# Reshaping a minibinder's interface with a tail protein

The target was this tail protein sequence: MELNASPENTVVLETPIKRGDSEIREVQVTKPNAGSLRGIGLAALANADVDALITILPRVTYPNLTKEECVRLELPDLIALAGQVIGFLSPKSAE

The starting design was a 94-residue minibinder: SEAERRRRDRAMLAELRRLTRSREFKAVVKALLDEDGAAIRRAFRRLLATMSPALRRLAERLHNEAFAHLSYSERVFAVLVHLRFRKNQLARLQ

The predicted pose of the binder on its target:
Amino acid sequence: MELNASPENTVVLETPIKRGDSEIREVQVTKPNAGSLRGIGLAALANADVDALITILPRVTYPNLTKEECVRLELPDLIALAGQVIGFLSPKSAE
Amino acid sequence: SEAERRRRDRAMLAELRRLTRSREFKAVVKALLDEDGAAIRRAFRRLLATMSPALRRLAERLHNEAFAHLSYSERVFAVLVHLRFRKNQLARLQ
């Protein structure tokens, strides 16, 4: 798999996701837009609400993770992916 | 000056990279998975103790102010997510 994502928006999964005979080892998180945020409270995302995170991740990951795959994420991987999502939502730099 | 800010940012980024891979960080994750409140408190306090003063102040402000409306375990989880966010934010400035 060859990803042209910048290092800061890519997560190397500690537990690769299995898809048949292949696996996903790296996931790029893209910047959310109004469409990908539809139905999701920004405050919930800012508070790291797990249901909000599981809802948005399929919309902003490449390869696109399924909701079922997101529900099964190990906690360290969920934390890493959530950090990417929240980073795109915050206008604050280096504070 | 600009050079000083860049040095501080590089130092904090290096700290965050090391911290998120540390035994202390992993211990907090394990305690959260076990849903063991006492273990969460102990592990989080140990994690805070490994931080530079600047990072500790950030983590404590998040825990005690930004996430004050959440339960203790939820605050700890949210802090871990925001440490990853901070790492990613700093990495983008490099």
């Amino acid at each position: 798999m060859e990803l042209n994502a910048s290092p800061e928006n890519t997560v190397v999964l500690e537990t690769p996701i299995k898809r048949g005979d292949s696996e996903i080892r790296e996931v790029q998180v893209t910047k959310p837009n109004a469409g990908s945020l539809r139905g999701i409270g920004l405050a919930a995302l800012a508070n790291a609400d797990v249901d909000a995170l599981i809802t948005i991740l399929p919309r902003v990951t490449y390869p696109n993770l399924t909701k079922e795959e997101c529900v099964r994420l190990e906690l360290p991987d969920l934390i890493a992916l959530a950090g990417q999502v929240i980073g795109f939502l915050s206008p604050k730099s280096a504070e | 000056s600009e050079a000083e800010r860049r040095r501080r940012d590089r130092a904090m980024l290096a700290e965050l990279r090391r911290l998120t891979r540390s035994r202390e960080f992993k211990a907090v994750v394990k305690a959260l998975l076990d849903e063991d409140g006492a273990a969460i408190r102990r592990a989080f306090r140990r994690l805070l103790a490994t931080m530079s003063p600047a990072l500790r102040r950030l983590a404590e402000r998040l825990h005690n102010e930004a996430f004050a409306h959440l339960s203790y375990s939820e605050r700890v989880f949210a802090v871990l997510v925001h440490l990853r966010f901070r790492k990613n934010q700093l990495a983008r400035l490099q």

The site centered on a largely nonpolar, helical stretch of the target from Leu75 to Phe88, flanked by Ala46, Asn47, Ala48 and Val50. The binder's fifth helix lay along it, presenting Phe77, Leu80, Val81 and Phe85, while Val29 and Leu33 of its second helix met target Leu75. Binder His69, His82 and Arg92 supplied hydrogen bonds. Every structure and binding effect here was computed rather than measured.

Each variant was built on the best design so far, the incumbent, and compared with it.

## The fifth helix and its surroundings

The replacement p.Phe77Ile ranked worse than the starting design. The binder's aromatic ring had nestled among target Ala48, Val50, Leu75, Leu78 and Ile79, whereas the variant could not be placed reliably. Isoleucine is also hydrophobic, but its shorter, branched shape probably spanned this patch less well.

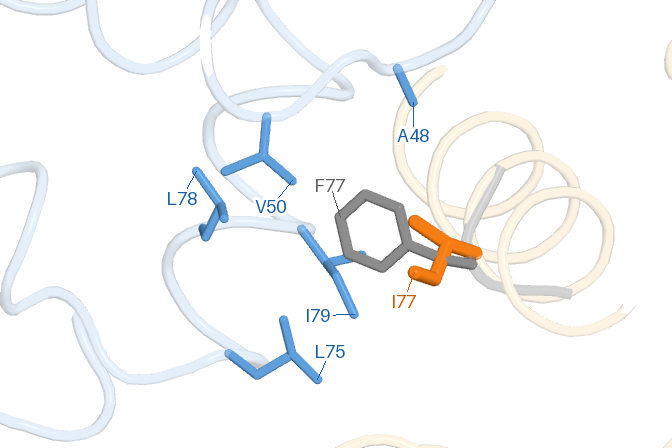
Close-up of p.Phe77Ile overlaid on the earlier pose, with the old side chain gray, the new one orange, and target Ala48, Val50, Leu75, Leu78 and Ile79 blue. Throughout, dashed lines are the polar contacts of just the one model drawn; the description keeps to bonds found in a majority of the models.

Farther along the helix, p.Gln89Trp was predicted to diminish binding. Glutamine had only grazed target Lys92 and Ser93, yet tryptophan left the binding arrangement uncertain. A bulky ring may have been hard to accommodate beside that polar loop.

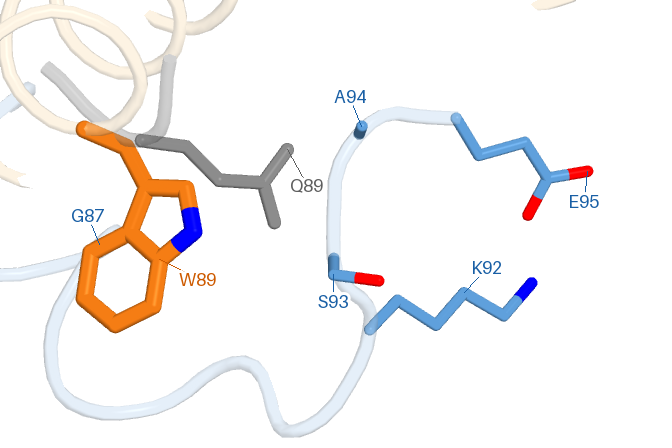
Overlay of p.Gln89Trp near target Gly87, Lys92 and Ser93.

In the fourth helix, p.Leu58Phe ranked better and became the incumbent. Leucine had brushed target Glu95, and phenylalanine made no lasting contact with the target, so the contacts did not explain the gain.

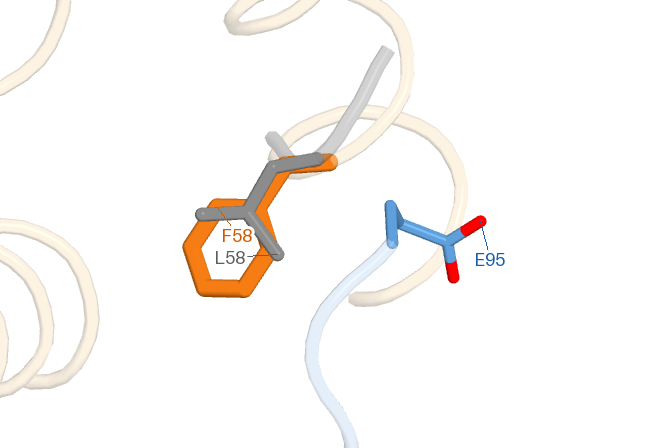
Close-up of p.Leu58Phe with target Glu95.

Back in the fifth helix, p.Val81Ile ranked far worse. Valine had fitted between target Ala48, Ile79 and Ala82, and no dependable complex emerged with isoleucine. Such a large penalty for one added carbon suggested a tight space.

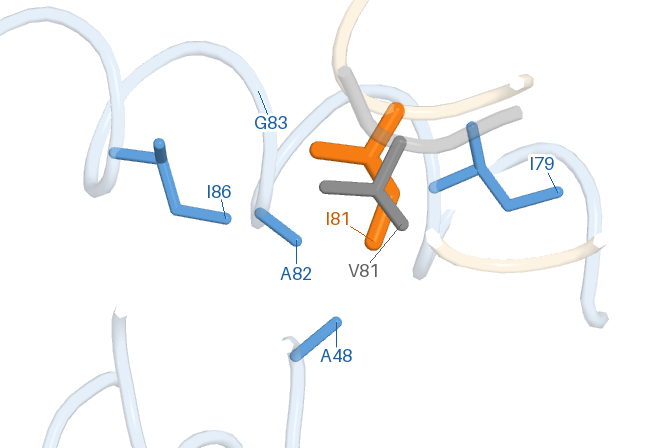
Close-up of p.Val81Ile among target Ala48, Ile79, Ala82 and Ile86.

The variant p.Gln89Met was predicted to diminish binding sharply. In the incumbent, the glutamine rested against target Pro91; with methionine, the binder's position was unresolved. Methionine is similar in size but lacks the amide, so polarity may have mattered here.

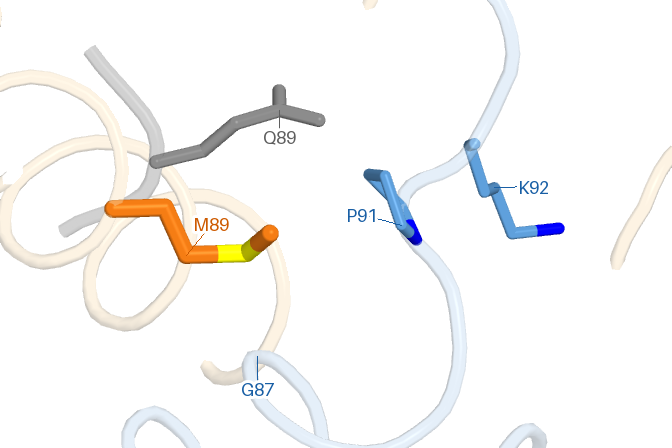
Overlay of p.Gln89Met beside target Gly87, Pro91 and Lys92.

## The rim of the site

In a binder loop, p.His69Arg ranked far worse. Histidine had hydrogen-bonded to target Asn47, and the variant had no trustworthy placement. Arginine can also donate hydrogen bonds, but its length and charge perhaps suited this partner poorly.

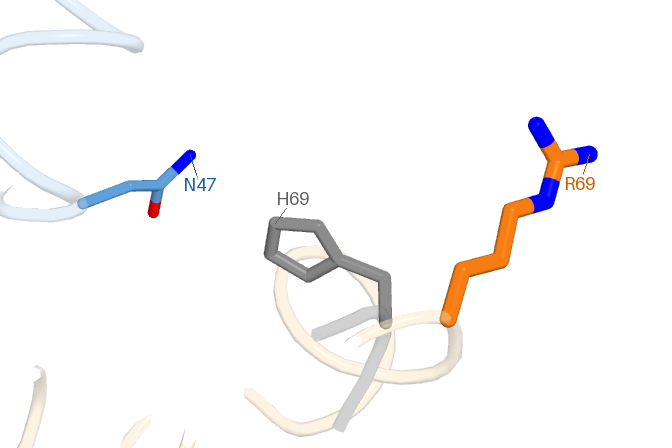
Overlay of p.His69Arg with target Asn47.

Combining p.His69Gln + p.Arg92Pro also ranked far worse. Binder His69 had bonded to target Asn47, while binder Arg92 had touched target Glu8 and hydrogen-bonded to Asn9 and Gln84. The new contacts could not be established. Proline cannot reproduce arginine's bonds and tends to disrupt helices, but neither replacement could be blamed alone.

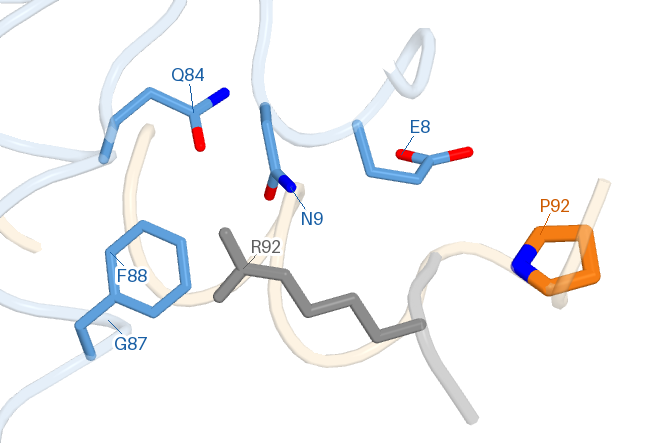
Overlay of p.Arg92Pro near target Glu8, Asn9, Gln84 and Phe88.

The pair p.His82Ile + p.Phe85Tyr was predicted to diminish binding greatly. Histidine had hydrogen-bonded to the backbone of target Ala46 and leaned on Ile86, while phenylalanine had covered target Gly83, Ile86 and Gly87. The variant gave no convincing complex. Losing the hydrogen bond, crowding the target helix with a hydroxyl, or both could have contributed.

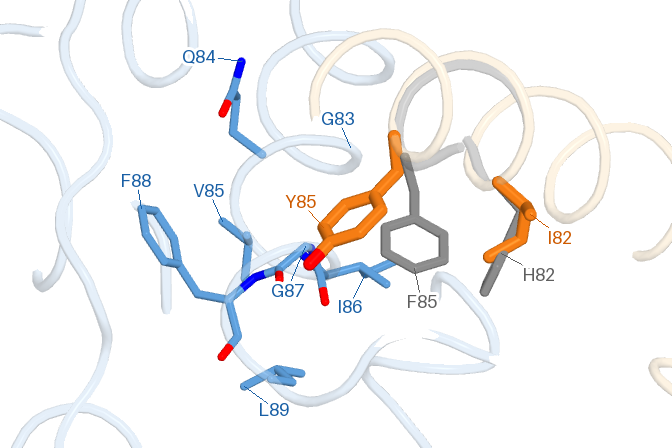
Overlay of p.His82Ile + p.Phe85Tyr along target Gly83 through Leu89.

With p.Gln89Tyr, the design ranked far worse. Glutamine's contact with target Pro91 gave way to an uncertain arrangement. Tryptophan, methionine and tyrosine had now all lost ground, consistent with a preference for a slender, polar side chain.

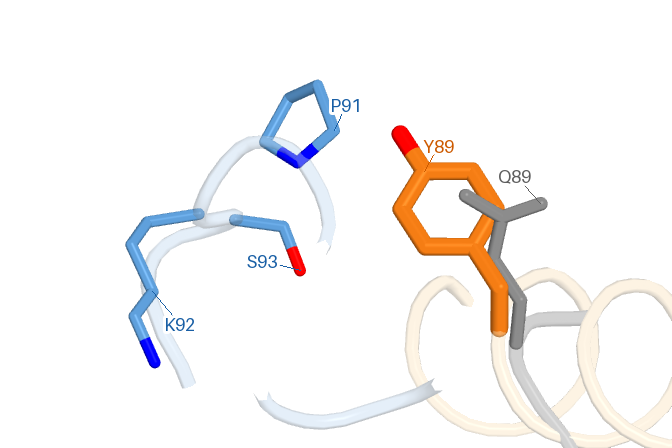
Close-up of p.Gln89Tyr beside target Pro91, Lys92 and Ser93.

## The face of the target helix

The charge reversal p.Arg84Glu was predicted to boost binding and joined Phe58 in the incumbent. Arginine had contacted target Ala80, whereas glutamate lay against both Ile79 and Ala80. Neither partner is charged, so the shorter side chain may simply have fitted better, although a longer-range electrostatic effect remained possible.

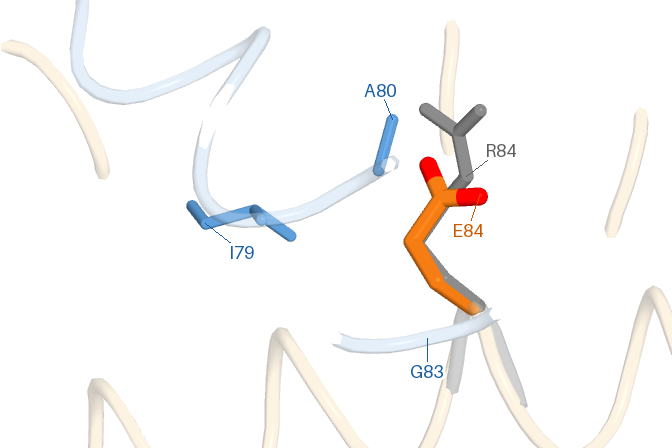
Close-up of p.Arg84Glu against target Ile79, Ala80 and Gly83.

Next, p.Phe77Trp + p.His82Asn ranked far worse. The phenylalanine had occupied the hydrophobic patch around target Val50 and Leu78, and the histidine had engaged target Ala46 and Ile86. The variant could not be positioned with confidence. Tryptophan may have been too large or asparagine too short, but their effects were not separated.

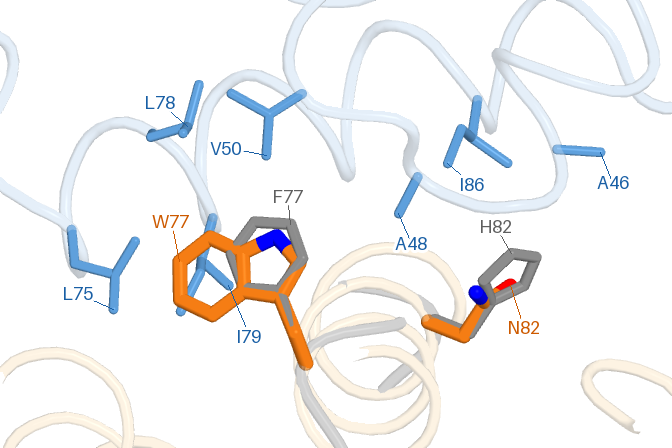
Overlay of p.Phe77Trp + p.His82Asn with target Ala46, Val50, Leu78 and Ile86.

On its own, p.Phe77Pro was predicted to diminish binding severely. No reliable interface replaced the ring's contacts with that same patch. Proline offers much less nonpolar surface and may also have distorted the binder's helix.

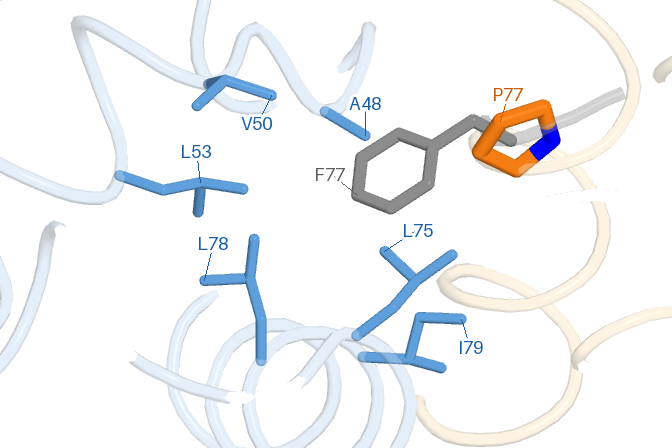
Close-up of p.Phe77Pro among target Ala48, Val50, Leu53, Leu75, Leu78 and Ile79.

The variant p.Lys26Arg + p.Phe85Gly ranked far better, and both replacements entered the incumbent. Binder position 26, in the second helix, had no persistent target contact before or after. Phenylalanine had lain across target Gly83, Ile86, Gly87 and Ser90, whereas glycine only skimmed that surface.

Elsewhere, binder Val29 reached target Ile79, binder Phe77 reached target Leu53, and binder Asn88 hydrogen-bonded to the backbone of target Gly83. Meanwhile, binder Leu32 lost its hold on target Leu75, and binder Glu84 drew away from target Ile79 and Ala80. Glycines let helices approach closely, so removing the ring may have reseated the binder, though no variant isolated either replacement.

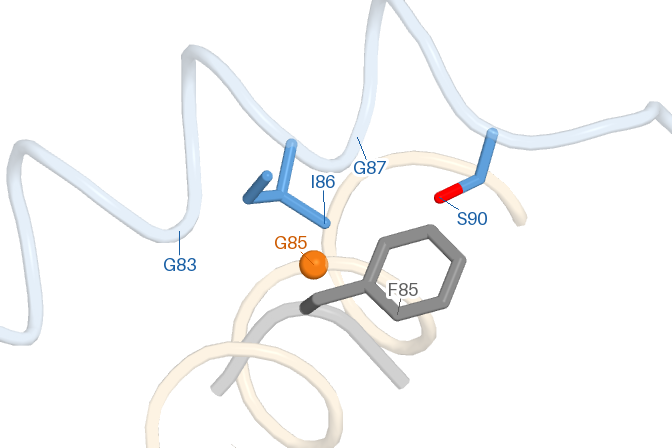
Close-up of p.Phe85Gly opposite target Gly83, Ile86, Gly87 and Ser90.

## The flanks and the fifth helix's tip

The replacement p.His82Phe ranked about the same and was not kept. Histidine's hydrogen bond to the backbone of target Ala46 became a nonpolar contact with that residue, while contact with target Ile86 persisted. The ring's fit apparently compensated for the missing bond.

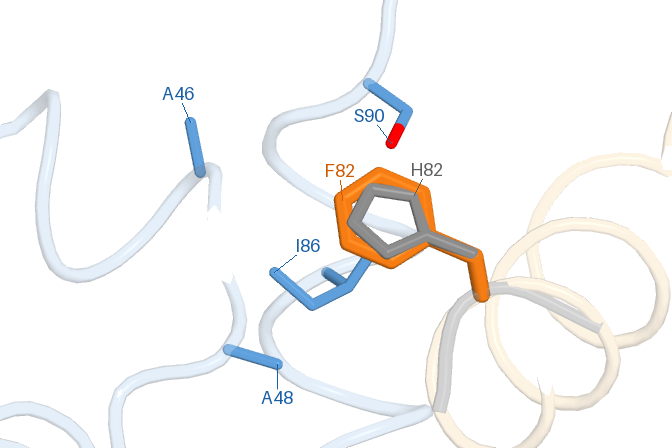
Close-up of p.His82Phe near target Ala46 and Ile86.

Predicted binding was essentially unchanged by p.Leu33Ile + p.Arg92Lys, so the incumbent stayed. Isoleucine still met target Leu75, and binder Leu32 regained contact there. Lysine preserved hydrogen bonds to target Asn9 and Gln84 and contact with Phe88, but lacked arginine's contact with target Glu8 and its backbone bonds to Gln84 and Gly87. These conservative changes seemingly retained enough of the original chemistry.

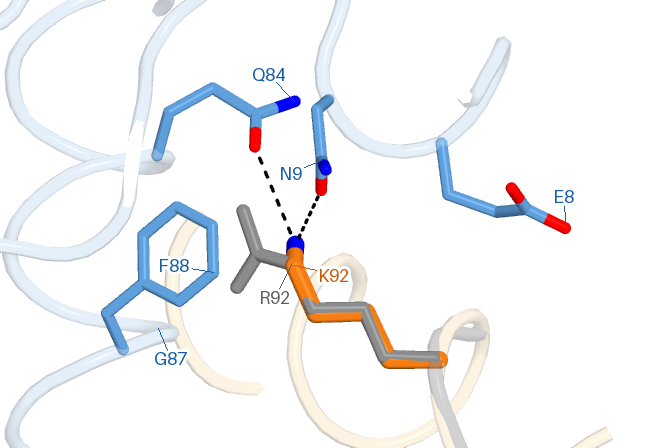
Close-up of p.Arg92Lys with target Glu8, Asn9, Gln84, Gly87 and Phe88.

Likewise, p.Glu84His + p.Arg92His ranked roughly level and was not adopted. Binder His84 settled against target Ile79 and Ala80, where glutamate had only brushed Ile79 and Gly83. Binder His92 still touched target Glu8 and Phe88 but made none of arginine's hydrogen bonds. Binder Val29 and Gln89 also lost contact with target Ile79 and Gly87, respectively. Gains may have offset losses, or those bonds contributed little.

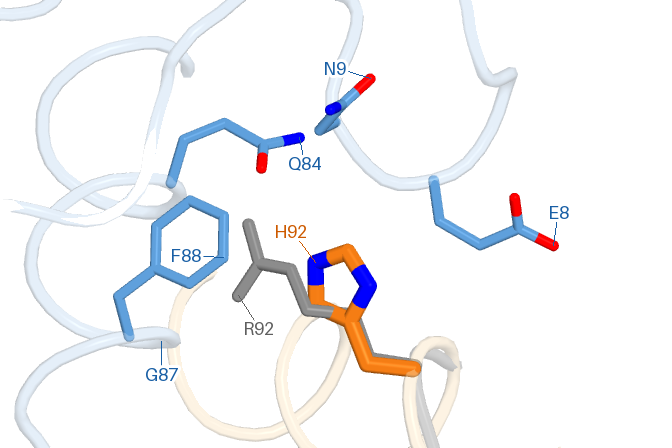
Close-up of p.Arg92His with target Glu8, Asn9, Gln84, Gly87 and Phe88.

## Around target Ala48

In the fifth helix, p.Ala78Gly left the ranking about the same, and alanine was retained. It had lightly touched target Asn47 and Ala48, and glycine still grazed Ala48, suggesting that the methyl group added little.

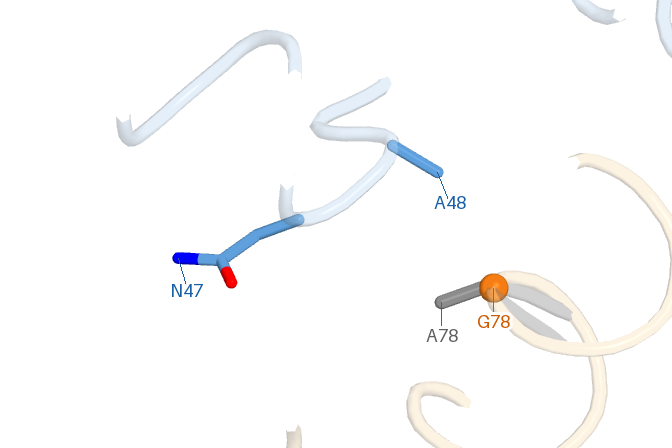
Close-up of p.Ala78Gly beside target Asn47 and Ala48.

One turn along, p.Val81Tyr ranked far worse. Valine had contacted target Ala48, Ile79, Ala82 and Ile86. Tyrosine gave up target Ile79, reached Leu45 and Leu53, and hydrogen-bonded to the Leu45 backbone. Binder His82 gained contact with target Ala46, but binder Phe77 lost target Leu78. As with isoleucine, extra bulk probably disturbed a close fit, despite the new contacts.

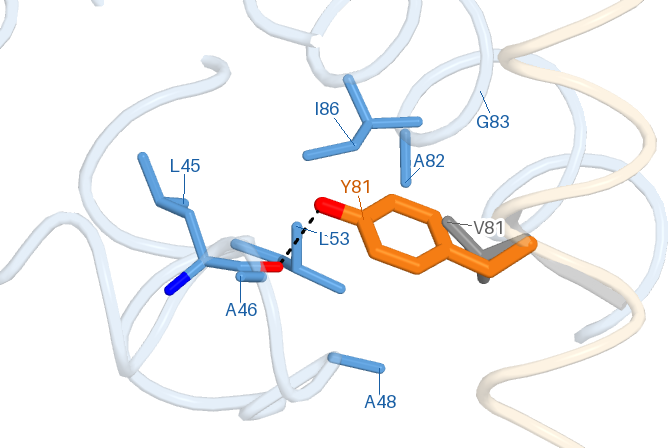
Close-up of p.Val81Tyr among target Leu45, Ala48, Leu53, Ala82 and Ile86.

## The whole interface

The best design overall carried p.Lys26Arg + p.Leu58Phe + p.Arg84Glu + p.Phe85Gly. It ranked far better than the start, and its interface was predicted with confidence.

Its sequence was: SEAERRRRDRAMLAELRRLTRSREFRAVVKALLDEDGAAIRRAFRRLLATMSPALRRFAERLHNEAFAHLSYSERVFAVLVHLEGRKNQLARLQ

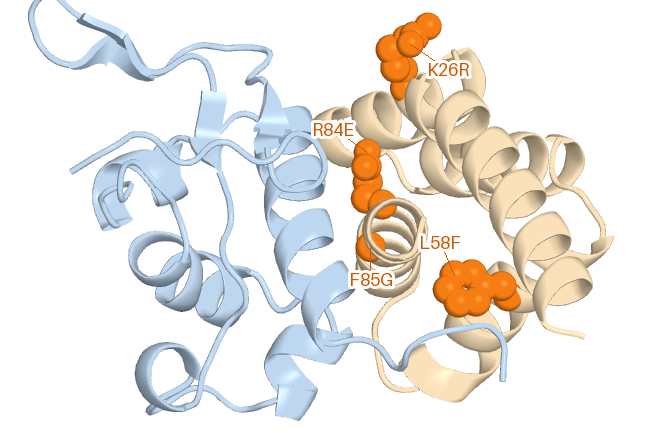
The final complex, with the target pale blue, the binder pale orange, and side chains differing from the start as orange spheres.

The predictions favored a closely fitted hydrophobic center: phenylalanine at binder position 77 for the patch around target Val50 and Leu78, and a compact valine at 81. Binder Val29, Leu33 and Leu80 supported it around target Leu75 and Ile79. Glycine at binder position 85, opposite the target's glycines, was favored together with binder Arg26, while binder Phe58 and Glu84 each helped individually.

At the rim, the favored design paired binder His69 with target Asn47, binder Asn88 with the backbone of target Gly83, and binder Gln89 with the backbone of target Ser90 and Pro91. Binder position 82 accepted histidine or phenylalanine, and 92 accepted arginine or, within paired replacements, lysine or histidine. The predictions argued against replacing the binder's Phe77 or His69, enlarging its Val81, putting aromatic or nonpolar residues at 89, or introducing proline into its fifth helix.